Designing a minibinder for an Alkalibacterium FMN reductase

The target is the NAD(P)H-dependent FMN reductase from Alkalibacterium, possibly one domain of it: MITIGIVSFGFENKRECKKLAQRIKTVTRQLQSYTHPVIFNRIEAADFNLNKNDEKEDWIKAISKHDGFVFLIPKHSEGIIDDLSYALGMCSSELANKPLLVIYYGVEDKYGQQVDIIEMARSFEMPVLYNSVILPYLDHKRATAFELFQQTEDKTASEIEKLLYWTMGMKYTRTMLRQEDNGAS

The starting binder is a 70-residue miniprotein: MTGKEFIEILEELAKDDPNAKELLELAKKYPDWFDSNFENEEFKIQFFKGLSKGKPKYKKIYEKLKKERR

Structure prediction before any mutation:
């Protein structure tokens, strides 16, 4: 059994992130090519005040319990890179050797910086699926999480399946790291 | 390394390890995923880094994959 953390950074977008995470769970249960039990948990970074030690510890524990990750990242957001660097930086050992799929979301909006976290994730030793999922841009009228996911559903399902494959492989080899620490030379 | 070569390694590992059997089943279903060097390069390198620490006979594969990334 593997456990996937759907980590969202919905400081302004909690409702949409919750809907996206729920849709990911639903589509994954419908995958015909997957035969192994998988648990998906949503972790919302904005629910943690990372300046408080007990909440920081809870955040690190929540991250550490997962074998692989989906990150839900706003495509354009002011300051999100600093927020990501802070939140992920305190979890670097808990993220190491765990695969990542990035899903970018949001309407096309020129107010924020375009966000790219792939190089940051690689610095934490996360193997990253090269084909990030990018939800389509819509005009300034807001698209619902359901509408965005429906437009990219087949592509998203395919990348999630690759994530499950890599998550299983990396989980297997992490047990070898423990054996090496105890006596392999 | 090819997906076929990876499957052969997993078949050997699966003789004694149920966790390798699960991965073998997926690898047989999607052998072409390991043929794409660019898409899977980071996964392949990290997988064999871990495996070579538990089973040193795979260390040559790990070192070769590290060199080919450049």
């Amino acid at each position: 059994m593997i456990t996937i953390g759907i980590v969202s950074f919905g400081f302004e977008n909690k409702r949409e992130c919750k809907k996206l995470a729920q849709r990911i769970k639903t589509v994954t249960r419908q995958l015909q090519s997957y035969t192994h039990p998988v648990i998906f948990n949503r972790i919302e970074a904005a629910d943690f005040n990372l300046n408080k030690n007990d909440e920081k510890e809870d955040w690190i524990k929540a991250i550490s319990k997962h074998d692989g990750f989906v990150f839900l990242i706003p495509k354009h957001s002011e300051g999100i890179i600093d927020d990501l660097s802070y939140a992920l930086g305190m979890c670097s050992s808990e993220l190491a050797n765990k695969p990542l799929l990035v899903i970018y979301y949001g309407v096309e909006d020129k107010y924020g910086q375009q966000v790219d976290i792939i190089e940051m994730a690689r610095s934490f030793e996360m193997p990253v699926l090269y084909n990030s999922v990018i939800l389509p841009y819509l005009d300034h009228k807001r698209a619902t999480a359901f509408e965005l996911f429906q437009q990219t559903e087949d592509k998203t399902a395919s990348e999630i399946e690759k994530l499950l494959y890599w998550t299983m492989g990396m989980k297997y080899t992490r047990t070898m790291l423990r054996q090496e620490d105890n006596g392999a030379s | 390394m090819t997906g076929k070569e990876f499957i052969e390694i997993l078949e050997e590992l699966a003789k004694d390890d149920p966790n390798a059997k699960e991965l073998l089943e997926l690898a047989k279903k999607y052998p072409d995923w390991f043929d794409s060097n660019f898409e899977n390069e980071e996964f392949k390198i990290q997988f064999f880094k871990g495996l070579s620490k538990g089973k040193p006979k795979y260390k040559k594969i790990y070192e070769k994959l590290k060199k080919e990334r450049r």

Every structure and every effect on binding described here comes from computation, not from experiment.

Q: In the starting binder, our first parent, Leu26 of helix 2 rests on target Tyr165 and Met168, while loop residue Tyr30 lies against target Glu161 and hydrogen-bonds to it. Is L26Y/Y30H positive, negative or null for predicted affinity?

A: Positive, and this variant becomes the parent. Tyr26 keeps both contacts and reaches target His36, hydrogen-bonding to its backbone. His30 retains the bond to Glu161. The added reach may help, but the two replacements cannot be judged separately.

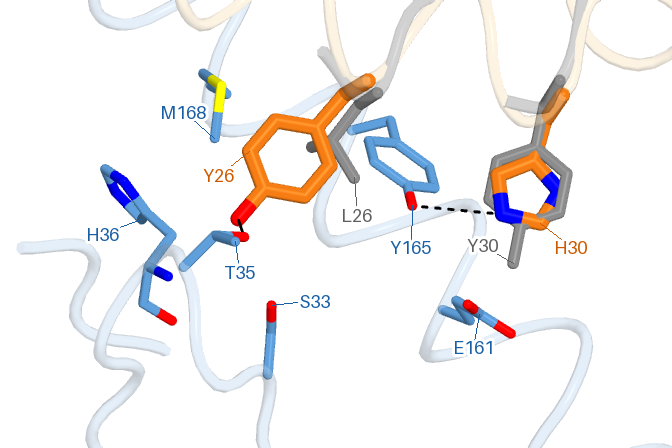
L26Y/Y30H near target His36, Glu161, Tyr165 and Met168, with old side chains gray, new ones orange and target residues blue. The close-ups each come from a single predicted structure, whose polar contacts are dashed; the discussion ignores those that don't recur across predictions.

Q: Consider L23Y/W33Q/F47N. Binder Leu23 (helix 2) touches target Met168 and Gly169, Trp33 (helix 3) covers target Glu161, Lys162 and Tyr165, and Phe47 (helix 4) meets target Gly169, Tyr172 and Thr173. Does the variant raise, lower or preserve predicted binding?

A: It lowers it sharply, and no reliable complex emerges. Trading two large aromatics for small amides probably removes much of the nonpolar contact, though no single replacement can be blamed.

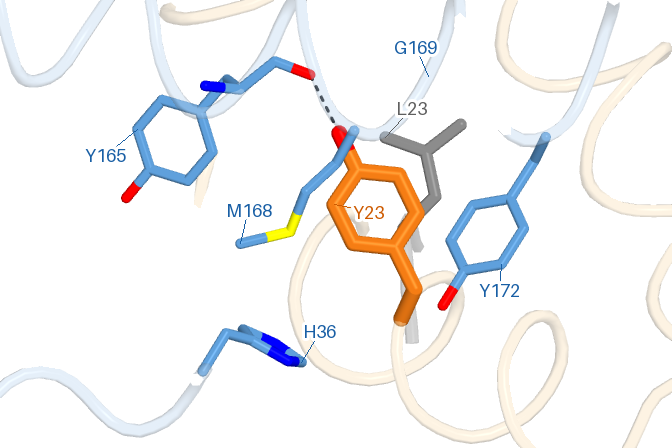
L23Y beside target Tyr165, Met168, Gly169 and Tyr172.

Q: Should I expect L23F alone, at the binder leucine touching target Met168 and Gly169, to boost binding?

A: Yes, a boost is predicted, and this is the new parent. Phe23 keeps both neighbors and adds target Tyr165. Glycine has no side chain, so Gly169 plausibly leaves room for a ring. Elsewhere, binder Leu13 and Leu51 settle against target Tyr172, while binder Asp17 and Glu22 lose hydrogen bonds.

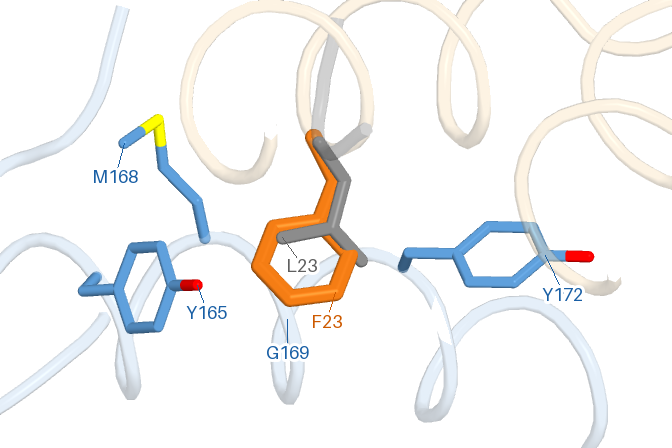
L23F with target Tyr165, Met168, Gly169 and Tyr172.

Q: Binder Phe34, in helix 3, leans on target Tyr165. Binder Glu39, in a loop, touches target Tyr130 and forms a salt bridge with target Lys162. How would you rate F34W/E39D for affinity?

A: Null, by prediction, so the parent stays. Trp34 finds no lasting contact, while Asp39 keeps both partners and binder Phe43 picks up Tyr165. The shorter acid apparently still reaches the lysine.

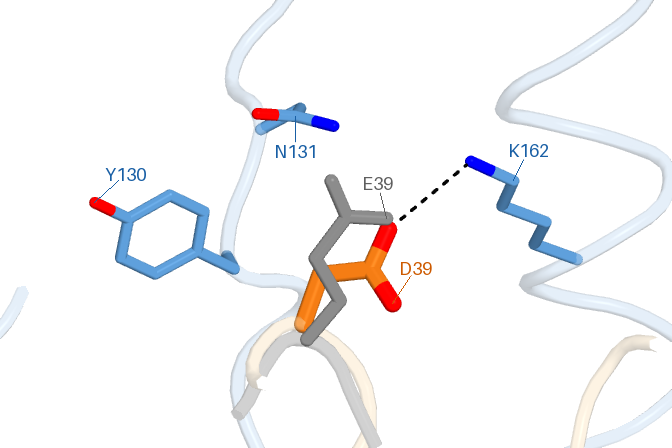
E39D near target Tyr130, Asn131 and Lys162.

Q: Take F47S, at the binder ring lying against target Gly169, Tyr172 and Thr173. Does modelled binding rise, fall or hold?

A: It falls steeply, leaving no trustworthy binding pose. This single replacement shows that Phe47 matters. Serine is probably too small and polar to cover that stretch of target helix.

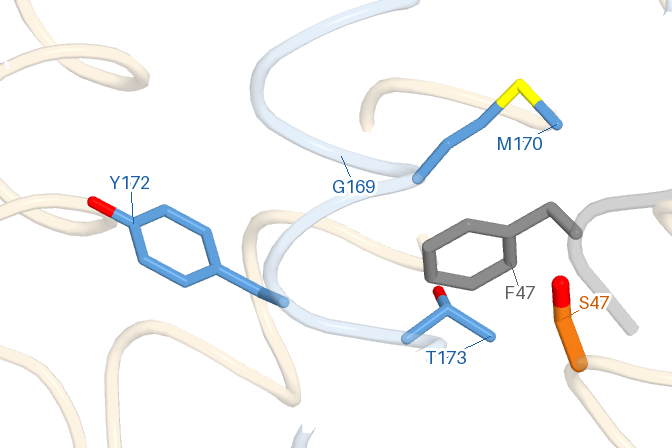
F47S with target Gly169, Met170, Tyr172 and Thr173.

Q: Binder Pro18, in helix 2, has no regular target contact, while Phe47 lies over target Gly169, Tyr172 and Thr173. Should I expect P18K/F47I to strengthen binding?

A: No, expect a large decline, again without a dependable pose. Isoleucine is hydrophobic, but its branched shape may be a poor substitute for a flat ring. Losing the proline could also contribute.

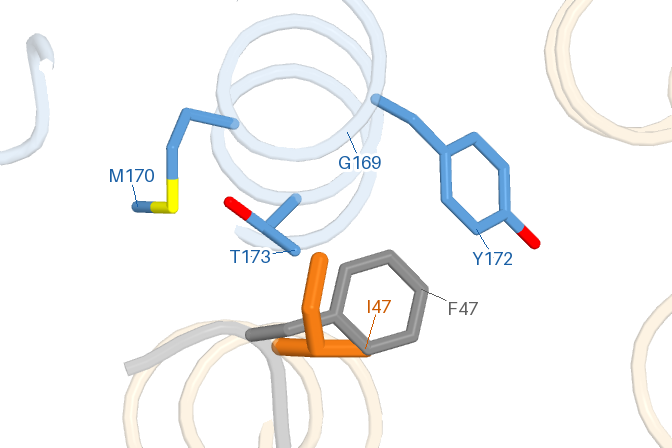
F47I beside target Gly169, Met170, Tyr172 and Thr173.

Q: Binder Leu51, in helix 4, sits against target Tyr172 and Met176. Is L51E positive, negative or null for computed affinity?

A: Strongly negative. Glu51 still touches Tyr172 and even hydrogen-bonds to it, but loses Met176. Binder Leu13 also leaves Tyr172, and binder Lys55 leaves Met176. One hydrogen bond probably cannot repay the cost of putting a charge on this largely nonpolar patch.

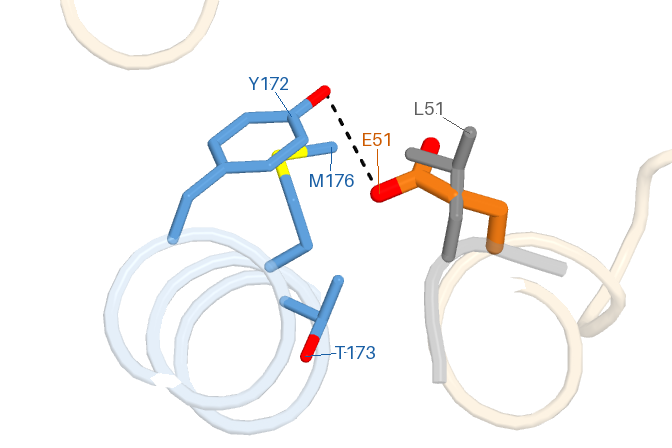
L51E near target Tyr172, Thr173 and Met176.

Q: Consider E39Q/F47Y. Binder Glu39 contacts target Tyr130 and Lys162, and Phe47 meets target Gly169, Tyr172 and Thr173. What happens to predicted binding?

A: It is preserved, and the parent is kept. Gln39 gives up the salt bridge, but touches target Leu129 and Tyr130 and hydrogen-bonds to the latter's backbone. Tyr47 holds Gly169 and Thr173, though not Tyr172. This suggests that another flat ring can serve at 47, and that the salt bridge is replaceable.

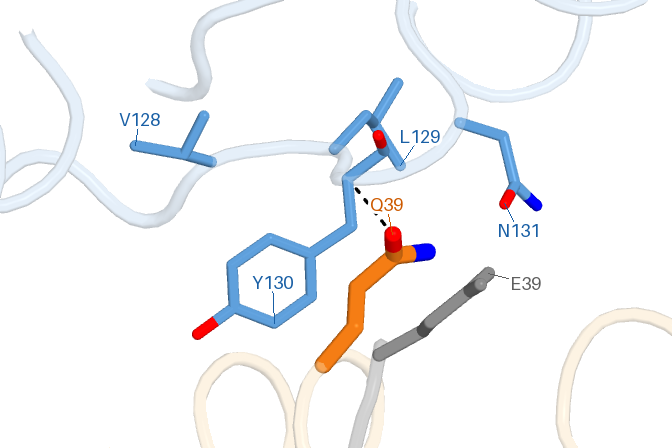
E39Q near target Val128, Leu129, Tyr130 and Asn131, with the old binder laid onto the new pose.

Q: Should I expect a boost from F47L/R69Q? Binder Phe47 has its three target neighbors, Gly169, Tyr172 and Thr173, while Arg69, in the tail, has no consistent partner.

A: No, a large drop is predicted. Leu47 reaches only Gly169, Gln69 stays free of the target, and binder Glu39 loses target Tyr130 and Lys162. Reduced coverage at 47 is the likelier cause, though it is not isolated here.

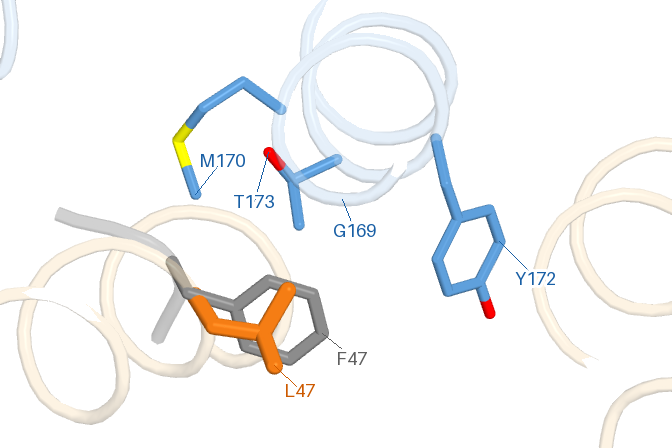
F47L with target Gly169, Met170, Tyr172 and Thr173.

Q: Binder Tyr26 rests on target Tyr165 and Met168, Phe47 on target Gly169, Tyr172 and Thr173, and loop residue Lys55 on target Met176. How does Y26L/F47M/K55R rate for affinity?

A: Heavily negative in the prediction. Leu26 keeps its neighbors and adds target Tyr34 and His36, and Arg55 adds a salt bridge to target Glu180. Met47, however, touches only Gly169. Gains at the edges may be unable to offset a poorer fit in the middle.

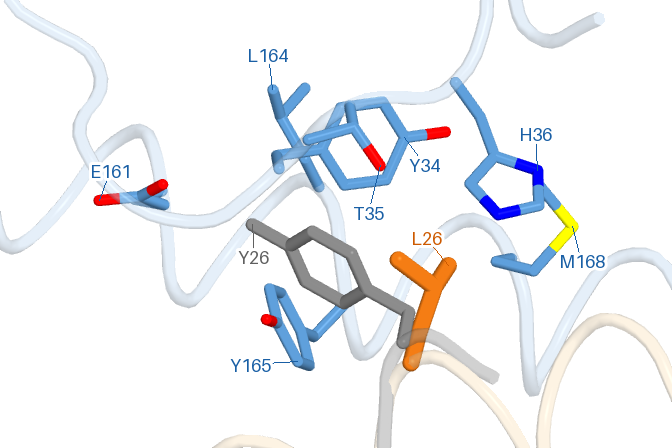
Y26L among target Tyr34, His36, Tyr165 and Met168.

Q: Consider L13F/A27G/E42N. Binder Leu13 (helix 1) touches target Tyr172, Ala27 (helix 2) target Tyr165, and Glu42 (helix 4) target Pro127. Does it raise, lower or preserve modelled binding?

A: It lowers it greatly. Phe13 has no stable contact, Gly27 only grazes Tyr165, and Asn42 merely brushes target Arg122 and Pro127. Binder Phe47 also loses Tyr172. All three sites loosen, and glycine may destabilize its helix, so the cause could be shared.

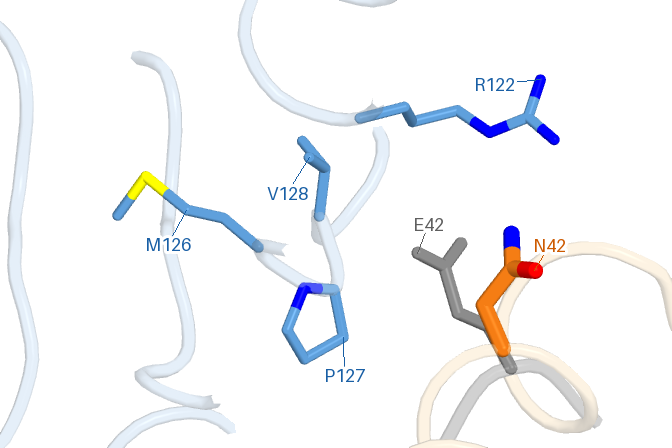
E42N near target Arg122, Met126, Pro127 and Val128.

Q: In helix 4, binder Lys49 makes glancing contact with target Glu125, and Phe47 covers target Gly169, Tyr172 and Thr173. Should I expect F47M/K49N to improve binding?

A: No, expect a steep decline. Met47 touches target Trp166 and Gly169 but neither Tyr172 nor Thr173, and Asn49 has no regular partner. Since Lys49 made so little contact, the lost ring is the more plausible explanation.

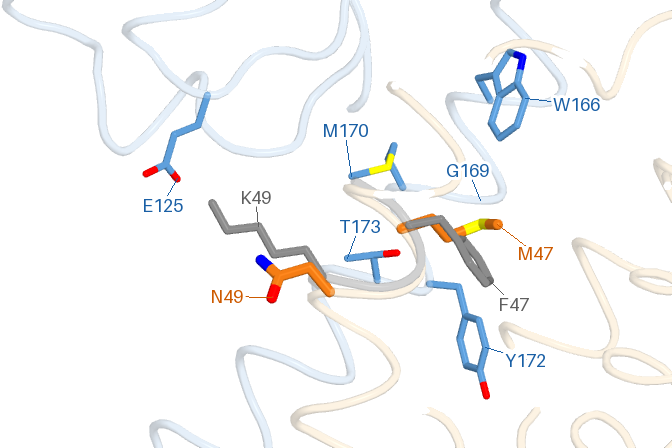
F47M/K49N with target Glu125, Trp166, Gly169, Tyr172 and Thr173.

Q: F34L/F47M replaces two binder rings, one against target Tyr165 and the other against target Gly169, Tyr172 and Thr173. Is it positive, negative or null for predicted affinity?

A: Negative, by a wide margin. The binder shifts on the target, Leu34 loses contact, and Met47 keeps only Thr173. Methionine lands differently in each variant that carries it, suggesting that a flexible chain holds this site less firmly than a ring.

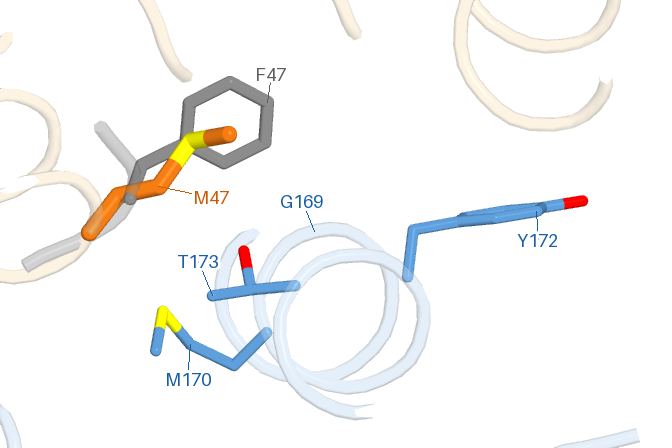
F47M beside target Gly169, Met170, Tyr172 and Thr173.

Q: Consider L51A, at the binder leucine touching target Tyr172 and Met176. Is computed binding raised, lowered or preserved?

A: Lowered, though less severely than with glutamate. Ala51 scarcely reaches Tyr172 and misses Met176, while binder Phe47 loses target Thr173 and binder Glu39 loses its salt bridge. Alanine probably gives up useful nonpolar contact without adding the penalty of a charge.

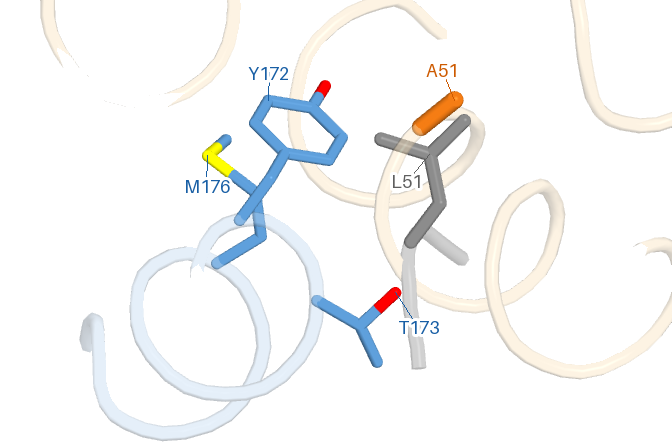
L51A near target Tyr172, Thr173 and Met176.

Q: Binder Tyr26 lies on target Tyr165 and Met168, Glu39 contacts target Tyr130 and Lys162, and Leu51 meets target Tyr172 and Met176. Should I expect Y26Q/E39D/L51A to boost binding?

A: Yes, a boost is predicted, and all three replacements pass into the new parent. Gln26 keeps its neighbors and adds target Tyr34. It also hydrogen-bonds to the target backbone at Ser33, Thr35 and His36, and to the side chains of Thr35 and Tyr165. Asp39 keeps only the salt bridge and Ala51 only Tyr172, while binder Asn19 gains target Lys171 and Thr175.

An amide both donates and accepts hydrogen bonds, which suits a loop with exposed backbone. That is a plausible explanation, but Y26Q is never tested alone. Since L51A by itself is unfavorable, the setting evidently matters.

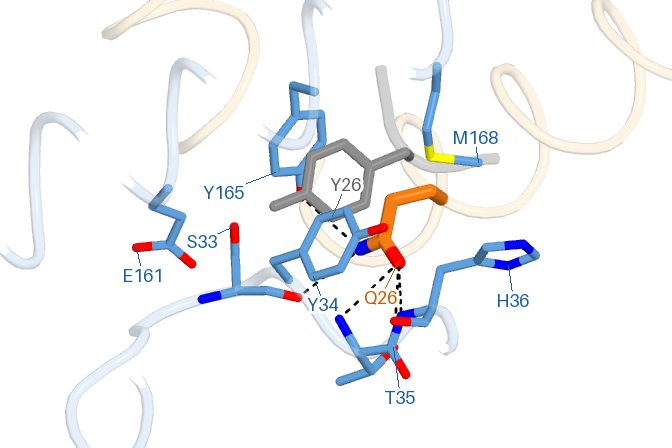
Y26Q with target Ser33, Tyr34, Thr35, His36, Tyr165 and Met168.

Q: In this parent, binder Phe34 touches target Tyr165 and Trp166. How would you rate F34M for affinity?

A: Null in the prediction, so Phe34 stays. Met34 keeps Tyr165, and binder Phe23 takes up contact with Trp166. The neighboring ring may compensate, making an aromatic at 34 optional.

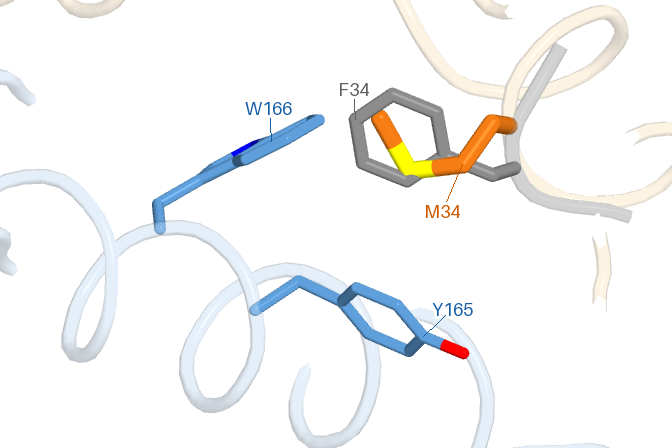
F34M beside target Tyr165 and Trp166.

Q: Consider F47Q/K53Q. Binder Phe47 now meets target Gly169 and Tyr172. Binder Lys53, in helix 4, touches target Leu177 and hydrogen-bonds to the backbone of target Gln179. Does predicted binding rise, fall or hold?

A: It falls sharply, and the binder shifts position. Gln47 keeps Gly169 and makes a backbone hydrogen bond with target Thr173, but loses Tyr172. Gln53 has no lasting contact. Either replacement could contribute, though the result fits the other losses of the ring at 47.

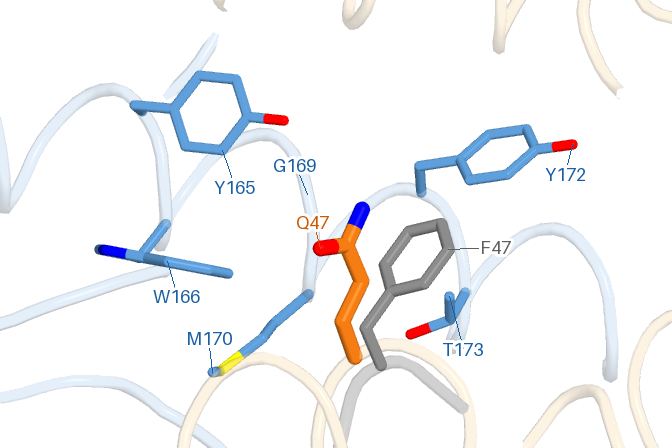
F47Q among target Tyr165, Trp166, Gly169, Tyr172 and Thr173.

The best design overall carries L23F/L26Q/Y30H/E39D/L51A relative to the start. It has a confidently modelled interface and is predicted to bind far better than the starting binder: MTGKEFIEILEELAKDDPNAKEFLEQAKKHPDWFDSNFDNEEFKIQFFKGASKGKPKYKKIYEKLKKERR

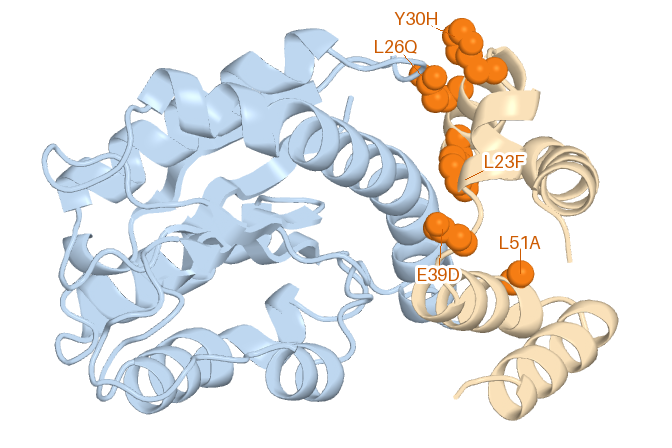
The final complex, with the target pale blue, the binder pale orange and side chains that differ from the start as orange spheres.

The predictions favor a binder that covers the target helix from Tyr165 to Thr173 with nonpolar side chains, especially flat rings around Gly169. Binder position 47 is the most demanding: phenylalanine suits it, tyrosine appears tolerated, and every variant without a ring there fares far worse, though only serine is tested alone. Phenylalanine is favored over leucine at 23. Binder Trp33 and Phe43 add aromatic cover in the final model, while 34 also accepts methionine.

Around this center, the predictions favor polar partners. The best design has glutamine at 26 and histidine at 30 facing the target loop from Ser33 to His36, and aspartate at 39 opposite target Lys162, although that charge seems replaceable. Binder Glu42 pairs with target Arg122, and binder Gln46 bonds to target Asn97 and Glu125.

Near target Tyr172, the predictions favor a nonpolar residue at binder position 51: leucine, or alanine when accompanied by Gln26 and Asp39. They argue against glutamate there, against small, polar or aliphatic residues at 47, and against giving up central nonpolar contact for an extra hydrogen bond or salt bridge.